# Tuning a nanobody against the flavin reductase RutF

The target is RutF, a bacterial NADH-dependent FMN reductase, and the binder is a nanobody. What this post describes as a structure or an effect on binding is computed, not measured.

Target sequence: MAVDNQTSNPHFTYYMSFYSGRMLIKYLPDGVGRYSKHSGQGTIQFRNNVMVQATDFRNAMSLLTSAVSVVTTAGMSGRFGFTASAVCSVTDTPPTLLVCMNQSASSHAHFLDNKILTVNVLGAHHEHISKAFSSKLTPEERFKHGEWIELETGSPVLDDALVSFDCEIDQIQQVGTHTILICPIVAIKQSQHDQSLVYFNRAYHQVGQTEIV

Starting nanobody: EVQLVESGGGLVRAGGSLRLSCAASLRNPDYSITIMGWFRQDPGKEREFVAAISTDLGTTSYPDSVKGRFTISKDNARNAVYLQMNNLKPEDTAVYYCAVKVKIGGEPRRYMYWGQGTQVTVSS

Here is the predicted structure of the unmutated complex.
Amino acid sequence: MAVDNQTSNPHFTYYMSFYSGRMLIKYLPDGVGRYSKHSGQGTIQFRNNVMVQATDFRNAMSLLTSAVSVVTTAGMSGRFGFTASAVCSVTDTPPTLLVCMNQSASSHAHFLDNKILTVNVLGAHHEHISKAFSSKLTPEERFKHGEWIELETGSPVLDDALVSFDCEIDQIQQVGTHTILICPIVAIKQSQHDQSLVYFNRAYHQVGQTEIV
Amino acid sequence: EVQLVESGGGLVRAGGSLRLSCAASLRNPDYSITIMGWFRQDPGKEREFVAAISTDLGTTSYPDSVKGRFTISKDNARNAVYLQMNNLKPEDTAVYYCAVKVKIGGEPRRYMYWGQGTQVTVSS
């Protein structure tokens, strides 16, 4: 069951629901219209879809605190990497993470072709590396920042990362401008560092200091 | 085992063209080629990347020094890769090596295999 819904109506309280890969806008009851059933909350009305504006989305997402990583790959043409915050644990059976990357990134095809990557979670001392891997520097110039080793796949592993997840890329899903990479983990290297680099409200912050003021 | 046979090298005048070919033979059905490519090497220098093509998506990659002049292509059915080299310069003189990356079964490691090389000489 999926229908187009009209744009927001100030006389209604509404919520978003998803059914079979389609988005529906549902209103909580105010006594108008007829809708399909739902449990526990009154009458649902069909309306046109409402799209969140890209600027509003980006502003809201800037408030979602994220760990900062450098995601790397290696292939016949060299090493590639980019700064990422869109990394998420998926399951531990088998151990799997996901990475979202912009399809417009110059390295995008290399990740898809190489089918391997490492997620290098940055420590508090790595802001410079984060900036290098999000800059206009060439891949060769980017990798001059930090010391890089290999584990199992051959993807570059930042030697002093907070933790590195060495992965294969198993599944690929394109969504709008981005690609979701589903990545089973084949090796993990953890350092002795205990302070994380995070990004919040468009600025870098550090987490994990043990001394309280 | 993976074996690579290059052909098509030779002597050519500056501005000319050559087409290199490389055929890969795989003795084990668990082996699969993921990327094929070409490198070149002058005596006393490190090997330089020249071109790569993925067997899956067919994505090509070139350094700036050859972009627009060299074209890599493949024939997956024959496990073959080709390098069309146009507008050749004396600086392109080198031994050219075919290379492939191979995945073995479920192993996460990719293995690089090299051909024996073919000489390309560009006279001014």

The site on RutF takes in a loop bearing M76 and S77, a helical stretch from A109 to N114, the adjoining K115 and I116, and an acidic patch around E150, E152 and E168. Numbering is sequential along each chain, with no antibody scheme. Every change is to the nanobody, and each trial is built on and compared with the best design so far, called the reference.

1. In the nanobody's CDR2, S54 and T59 both hydrogen-bond to target D113. Is S54H+T59N neutral for binding? No, it is predicted to be very detrimental. The variant finds no reliable placement on RutF. Both new side chains can form hydrogen bonds, but they may not match the reach and geometry of the small hydroxyl groups.

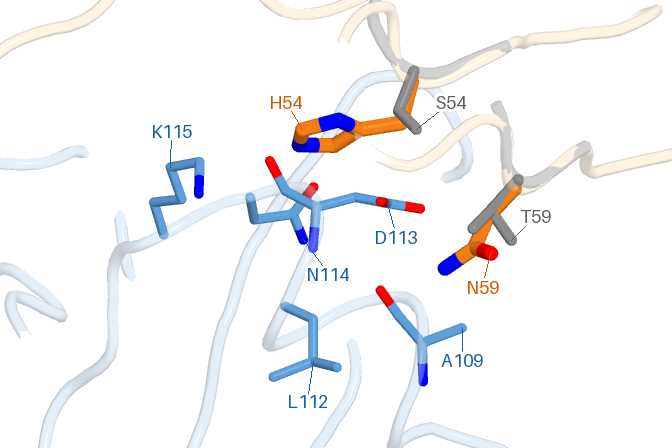
S54H+T59N laid onto the reference pose near target D113, with old side chains gray, new ones orange and target residues blue. Dashes in these pictures mark polar contacts in a single prediction; only those that persist from model to model count as bonds in the text.

2. T59L+K101L replaces a hydrogen-bond partner of target D113 and a CDR3 lysine lying against target M76. How well does the nanobody bind afterward? Far less well, by prediction, and its position becomes uncertain. Leucine cannot hydrogen-bond to the aspartate, a plausible cost, though either change could be responsible.

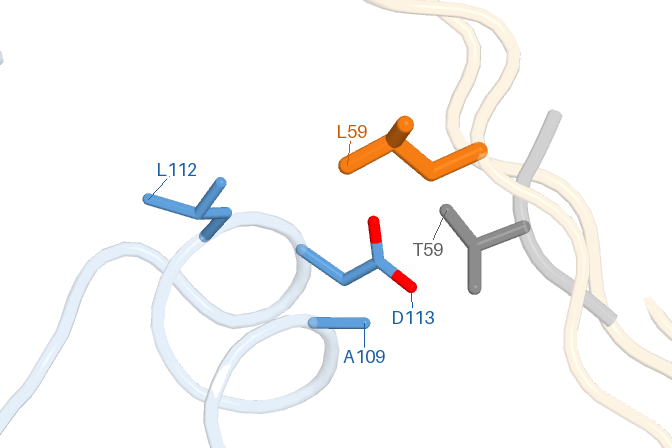
T59L with target A109, L112 and D113.

3. CDR2's L57 rests on target L112, while CDR3's V100 only grazes target M76. Briefly: L57F+V100H and binding? The pair is predicted to impair it. H100 stays just as peripheral, F57 merely brushes target K115 and I172, and the nanobody's P108 loses touch with target E168. The ring may fit less snugly than leucine.

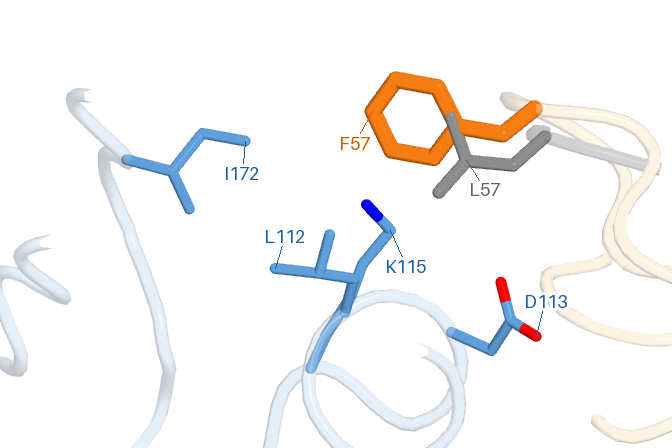
L57F among target L112, D113, K115 and I172.

4. I35, in CDR1, is among the nanobody side chains surrounding target M76. Does I35K affect binding? It seems to: predicted binding weakens sharply, and no convincing complex emerges. A positive charge is probably costly to bury beside the methionine.

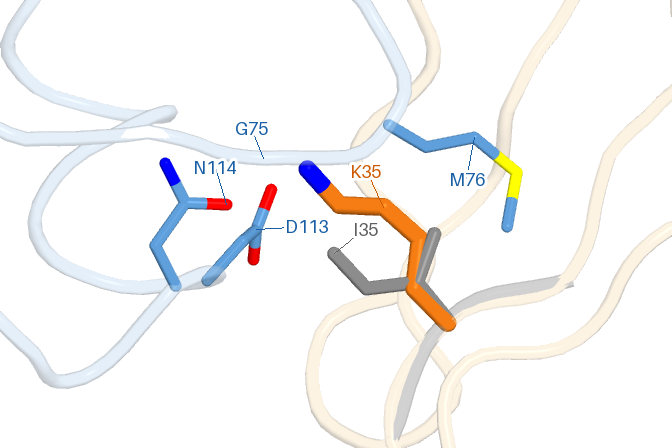
I35K overlaid on the reference pose, near target M76 and N114.

5. The nanobody's S54 hydrogen-bonds to target D113, and its M112 in CDR3 leans on target M76. Does S54R+M112V hurt or help? It hurts predicted binding badly, leaving the docking unresolved. Arginine could pair with aspartate in principle, but may be too large here, and valine may fall short of the methionine.

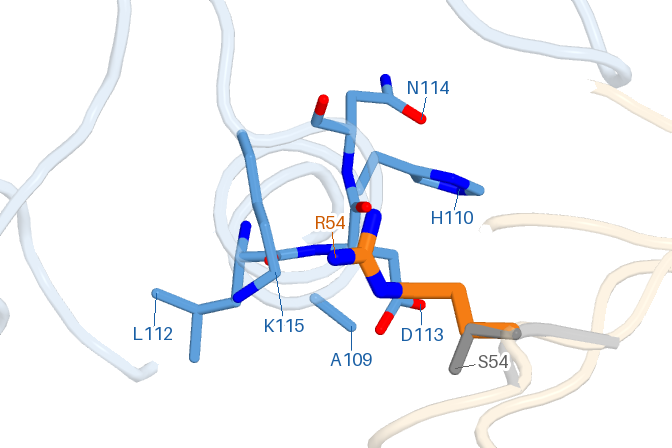
S54R placed on the reference pose, with target D113 and its neighbors.

6. In CDR2, L57 contacts target L112, and S61 lightly touches target S77 and H110. Is L57N+S61E a neutral change? No, the prediction is much worse, with no dependable binding orientation. Losing a hydrophobic contact or adding a longer, charged side chain could each explain it.

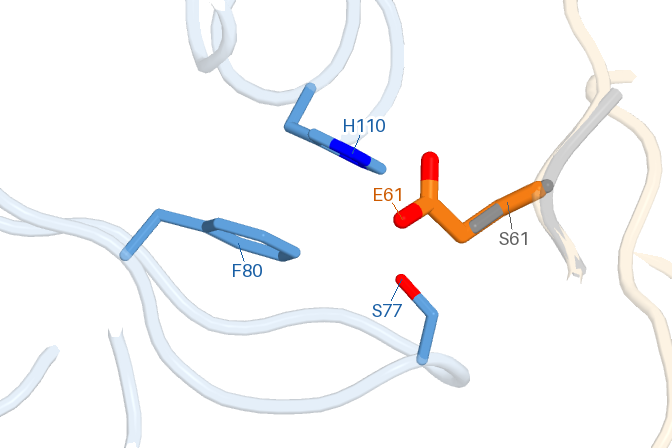
S61E superimposed on the reference pose, beside target S77, F80 and H110.

7. CDR3's R110 lies against target I116 and forms a salt bridge with target E168. After R110P, how well does the nanobody bind? Much less well, the prediction says, and the complex is no longer well defined. Proline removes the charge and restricts the backbone, and this design may depend on the salt bridge.

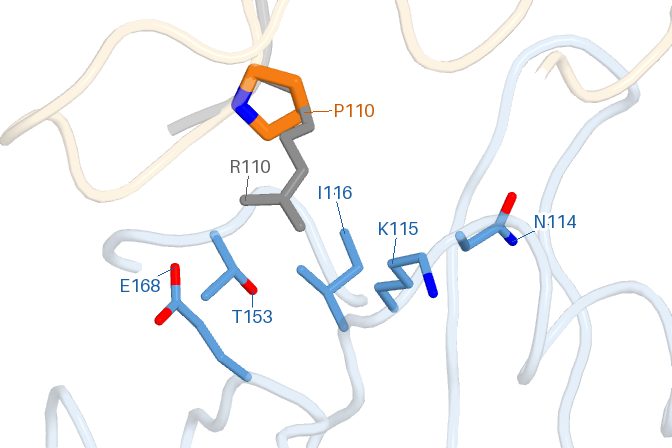
R110P laid onto the reference pose, near target I116 and E168.

8. The nanobody's I35 and K101 both sit against target M76. What does I35Q+K101E do to binding? It is predicted to improve it, and this variant becomes the reference. Q35 keeps the methionine contact and adds hydrogen bonds to that residue's backbone and to target N114, while E101 only skims target G75 and M76. The nanobody's R110 trades its E168 salt bridge for a hydrogen bond to the target's N114 backbone. An uncharged amide may suit this partly polar spot better than lysine did, though neither change is tested alone.

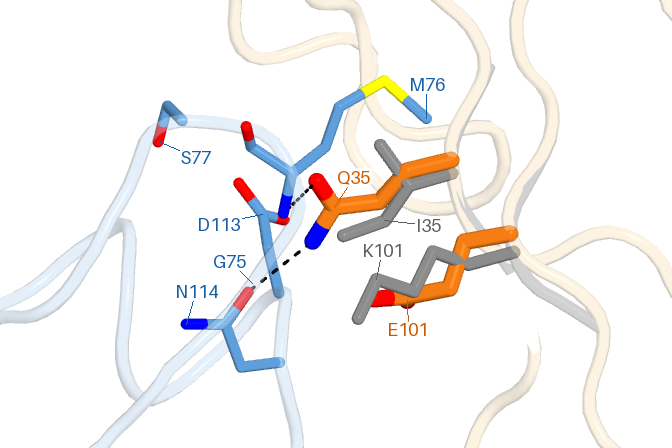
I35Q+K101E around target G75, M76 and N114.

9. T34, in CDR1, has no lasting contact with RutF. Does T34I affect binding? It doesn't appear to in the prediction, so the reference stays. I34 also makes no consistent contact, which may explain the indifference, although neighboring Q35 loses its hydrogen bond to the target's M76 backbone.

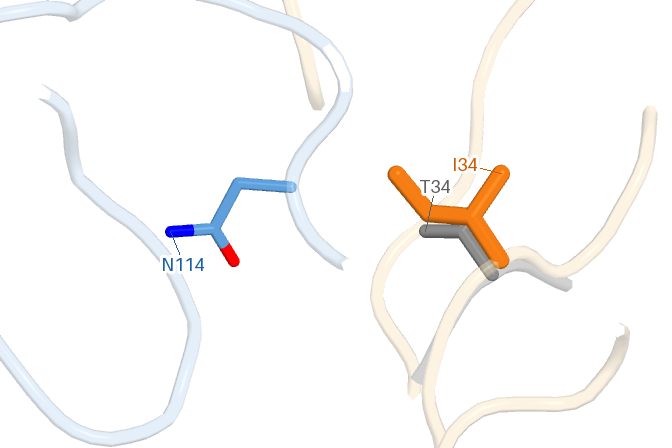
T34I with target N114.

10. The nanobody's L57 now touches target L112 and D113, and CDR3's P108 nestles against target E152, E168 and V186. Does L57E+P108K help or hurt? It hurts predicted binding severely. E57 hardly reaches D113, K108 retains only V186, and the nanobody's R109 loses its hydrogen bond to the target's E152 backbone. Glutamate may be repelled by D113, and losing proline may loosen CDR3.

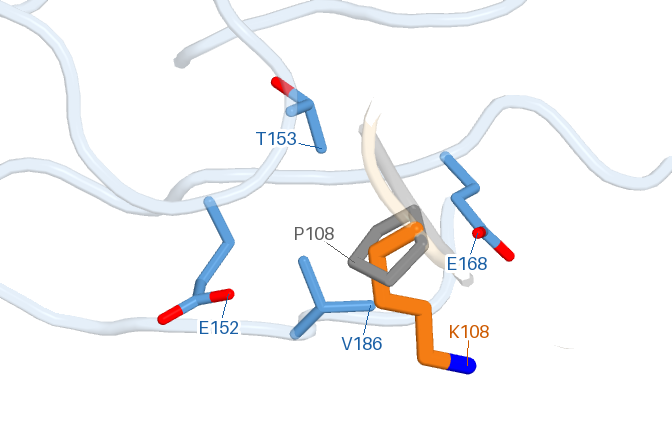
P108K among target E152, T153, E168 and V186.

11. In CDR3, K103 forms a salt bridge with target E168. R109 forms one with target E150 and hydrogen-bonds to the backbone of target L151 and E152. Is K103R+R109K neutral? No, it is predicted to be detrimental, despite preserving both charges. R103 keeps its salt bridge, but K109 only grazes E152, and the nanobody's L57 slips off target L112. Lysine probably cannot reproduce the hydrogen-bond network of arginine's broad guanidinium group.

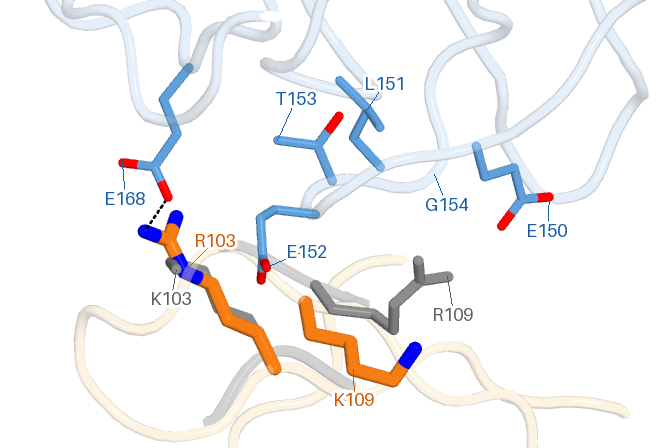
K103R+R109K facing target E168 and the loop from E150 to G154.

12. CDR2's S54 hydrogen-bonds to target D113, and L57 lies against target L112 and D113. How well does the nanobody bind with S54R+L57F? Far less well, according to the prediction, which cannot settle on a placement. Both changes add bulk beside the target helix, so crowding is a reasonable guess.

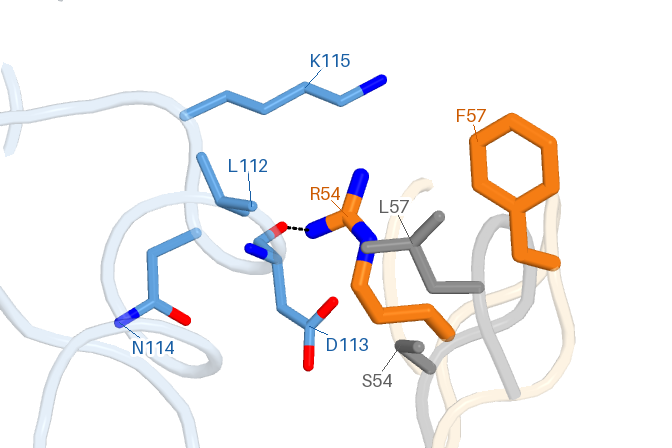
S54R+L57F beside target L112, D113, N114 and K115.

13. CDR3's E107 makes only glancing contact with target E168. In brief: E107R and binding? Essentially no predicted effect, and the change is not kept. R107 is equally marginal. Reversing a charge near a glutamate looks attractive, but this position is probably too exposed for it to matter.

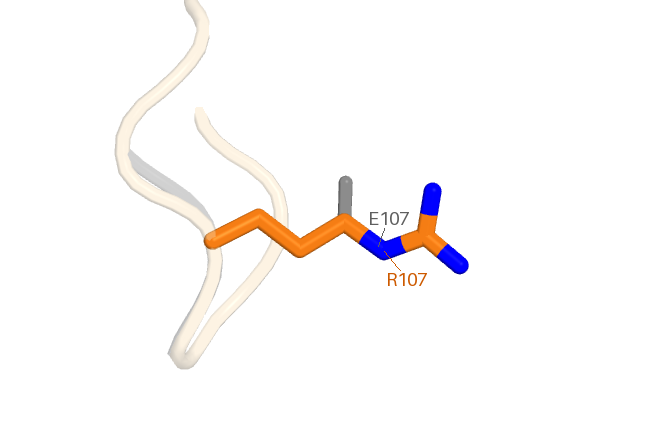
E107R, with no target residue close enough to draw.

14. The nanobody's R109 engages the target loop from E150 to E152, while its R110 touches target I116 and hydrogen-bonds to the N114 backbone. Does R109Y+R110L affect binding? It seems to: predicted binding drops steeply, and no trustworthy complex forms. Losing R109's network is a likely contributor, as in trial 11, but its share cannot be separated.

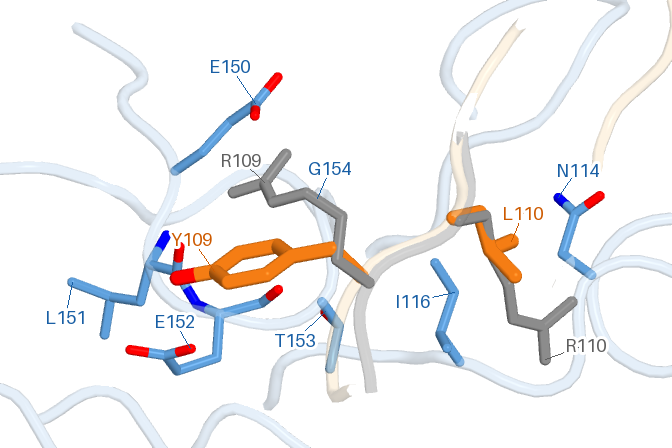
R109Y+R110L overlaid on the reference pose, near target N114, I116 and E150 to G154.

15. Neither T34 in CDR1 nor G105 in CDR3 touches RutF consistently. Does T34I+G105R hurt or help? It helps predicted binding, making this the new reference. I34 brushes target D113 and N114, and R105 has no regular partner. The nanobody's T59 gains contact with target A109, and its E101 settles against target G75 and takes over from Q35 in hydrogen-bonding to the M76 backbone. T34I alone was neutral, which points to G105R or the combination, but their own contacts don't explain the gain.

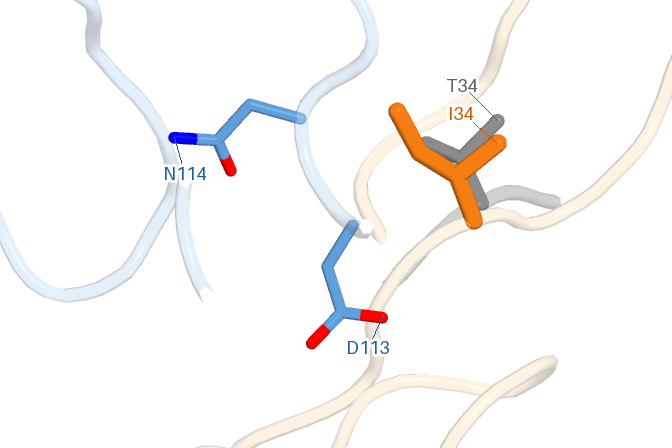
T34I next to target D113 and N114.

16. In CDR2, S54 hydrogen-bonds to target D113, and D56 forms a salt bridge with target K115. Is S54K+D56W neutral for binding? No, it is predicted to be highly detrimental, leaving the binding mode in doubt. Tryptophan cannot keep the salt bridge, and lysine may be another side chain too large for position 54.

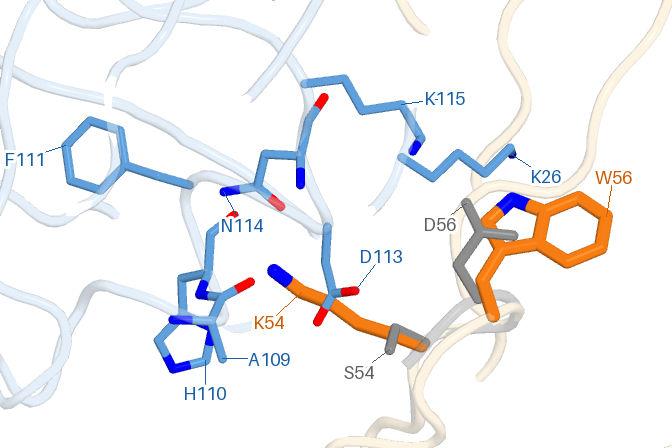
S54K+D56W placed on the reference pose, around target D113 and K115.

17. The nanobody's R110 now touches target I116 and hydrogen-bonds to the backbone of target N114 and K115. After R110P, how well does this version bind? Better, by prediction, and it becomes the reference. P110 gives up those hydrogen bonds but keeps I116. The nanobody's I34, L57 and R109 gain contacts with target K115, A109 and T153, respectively. The same change was very damaging in trial 7, when the arginine still paired with target E168. With that bridge already gone, proline may cost less and usefully stiffen the loop.

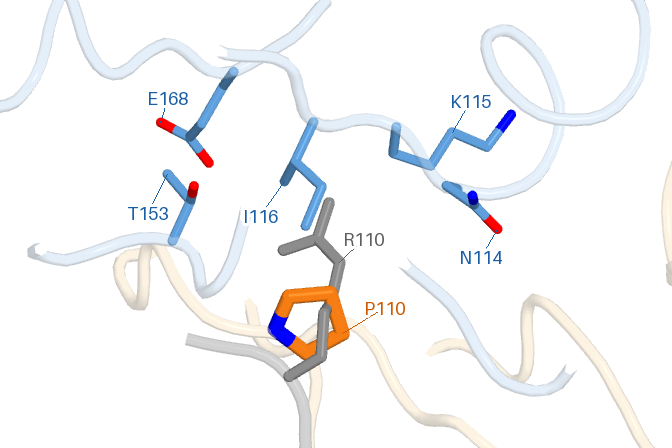
R110P among target N114, K115, I116, T153 and E168.

18. The nanobody's T59 touches target A109 and hydrogen-bonds to D113, while its E101 lies against target G75 and hydrogen-bonds to the M76 backbone. What does T59R+E101Y mean for binding? The prediction is that it impairs it. R59 gains a salt bridge with D113 and a hydrogen bond to target H110. Y101 hydrogen-bonds to the target's A74 backbone instead, and the nanobody's Q35 to that of D113. Its L57, however, loses target A109 and D113. The larger side chains may disturb the close fit, though the contacts alone don't settle it.

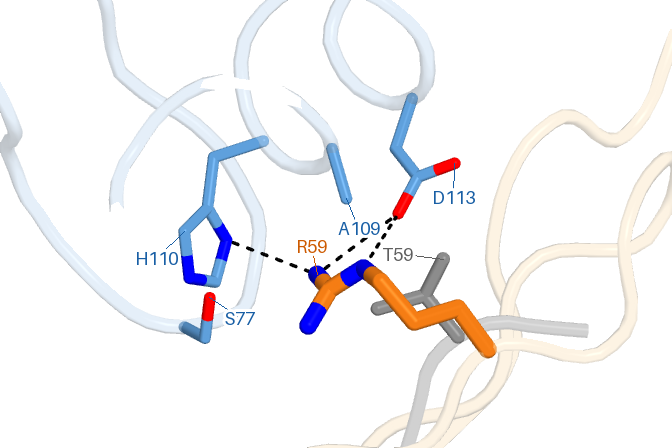
T59R with target S77, A109, H110 and D113.

The best design comes from trial 17 and carries T34I+I35Q+K101E+G105R+R110P. Its interface is modelled with confidence, and it is predicted to bind far better than the starting nanobody.

Final nanobody: EVQLVESGGGLVRAGGSLRLSCAASLRNPDYSIIQMGWFRQDPGKEREFVAAISTDLGTTSYPDSVKGRFTISKDNARNAVYLQMNNLKPEDTAVYYCAVEVKIRGEPRPYMYWGQGTQVTVSS

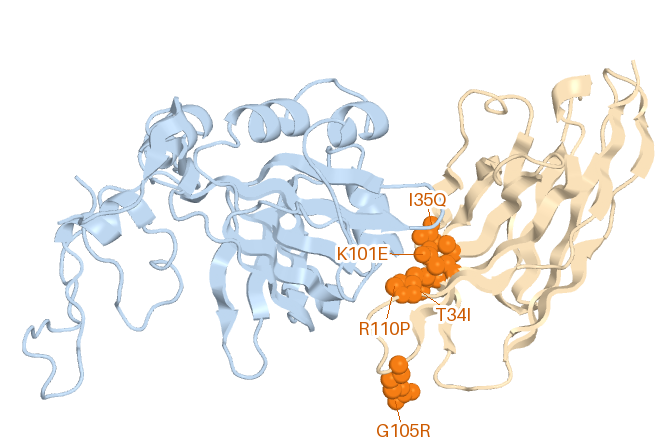
The whole final complex, with RutF pale blue, the nanobody pale orange and side chains that differ from the start as orange spheres.

So what does RutF want from a binder? Around target M76, the predictions favor a hydrophobic cradle, here the nanobody's F39, F49, A52 and M112. They favor polar partners at its rim: Q35 for target N114 and E101 for the M76 backbone. Lysine at position 35 is best avoided.

Along the target helix, they favor the small hydroxyl side chains of the nanobody's S54 and T59 for D113, leucine at 57 against target A109 and L112, and aspartate at 56 for target K115. Every variant replacing binder residue 54, 57 or 59 fares worse, though always with a second change present, so bulk or new charge there looks risky.

At the acidic patch, the predictions favor a positive charge at binder position 103 for target E168, arginine rather than lysine at 109 for the E150 loop, and proline at 108 against target E152 and V186. Proline at 110 suits target I116 only in the later design, where the arginine it replaces no longer forms a salt bridge.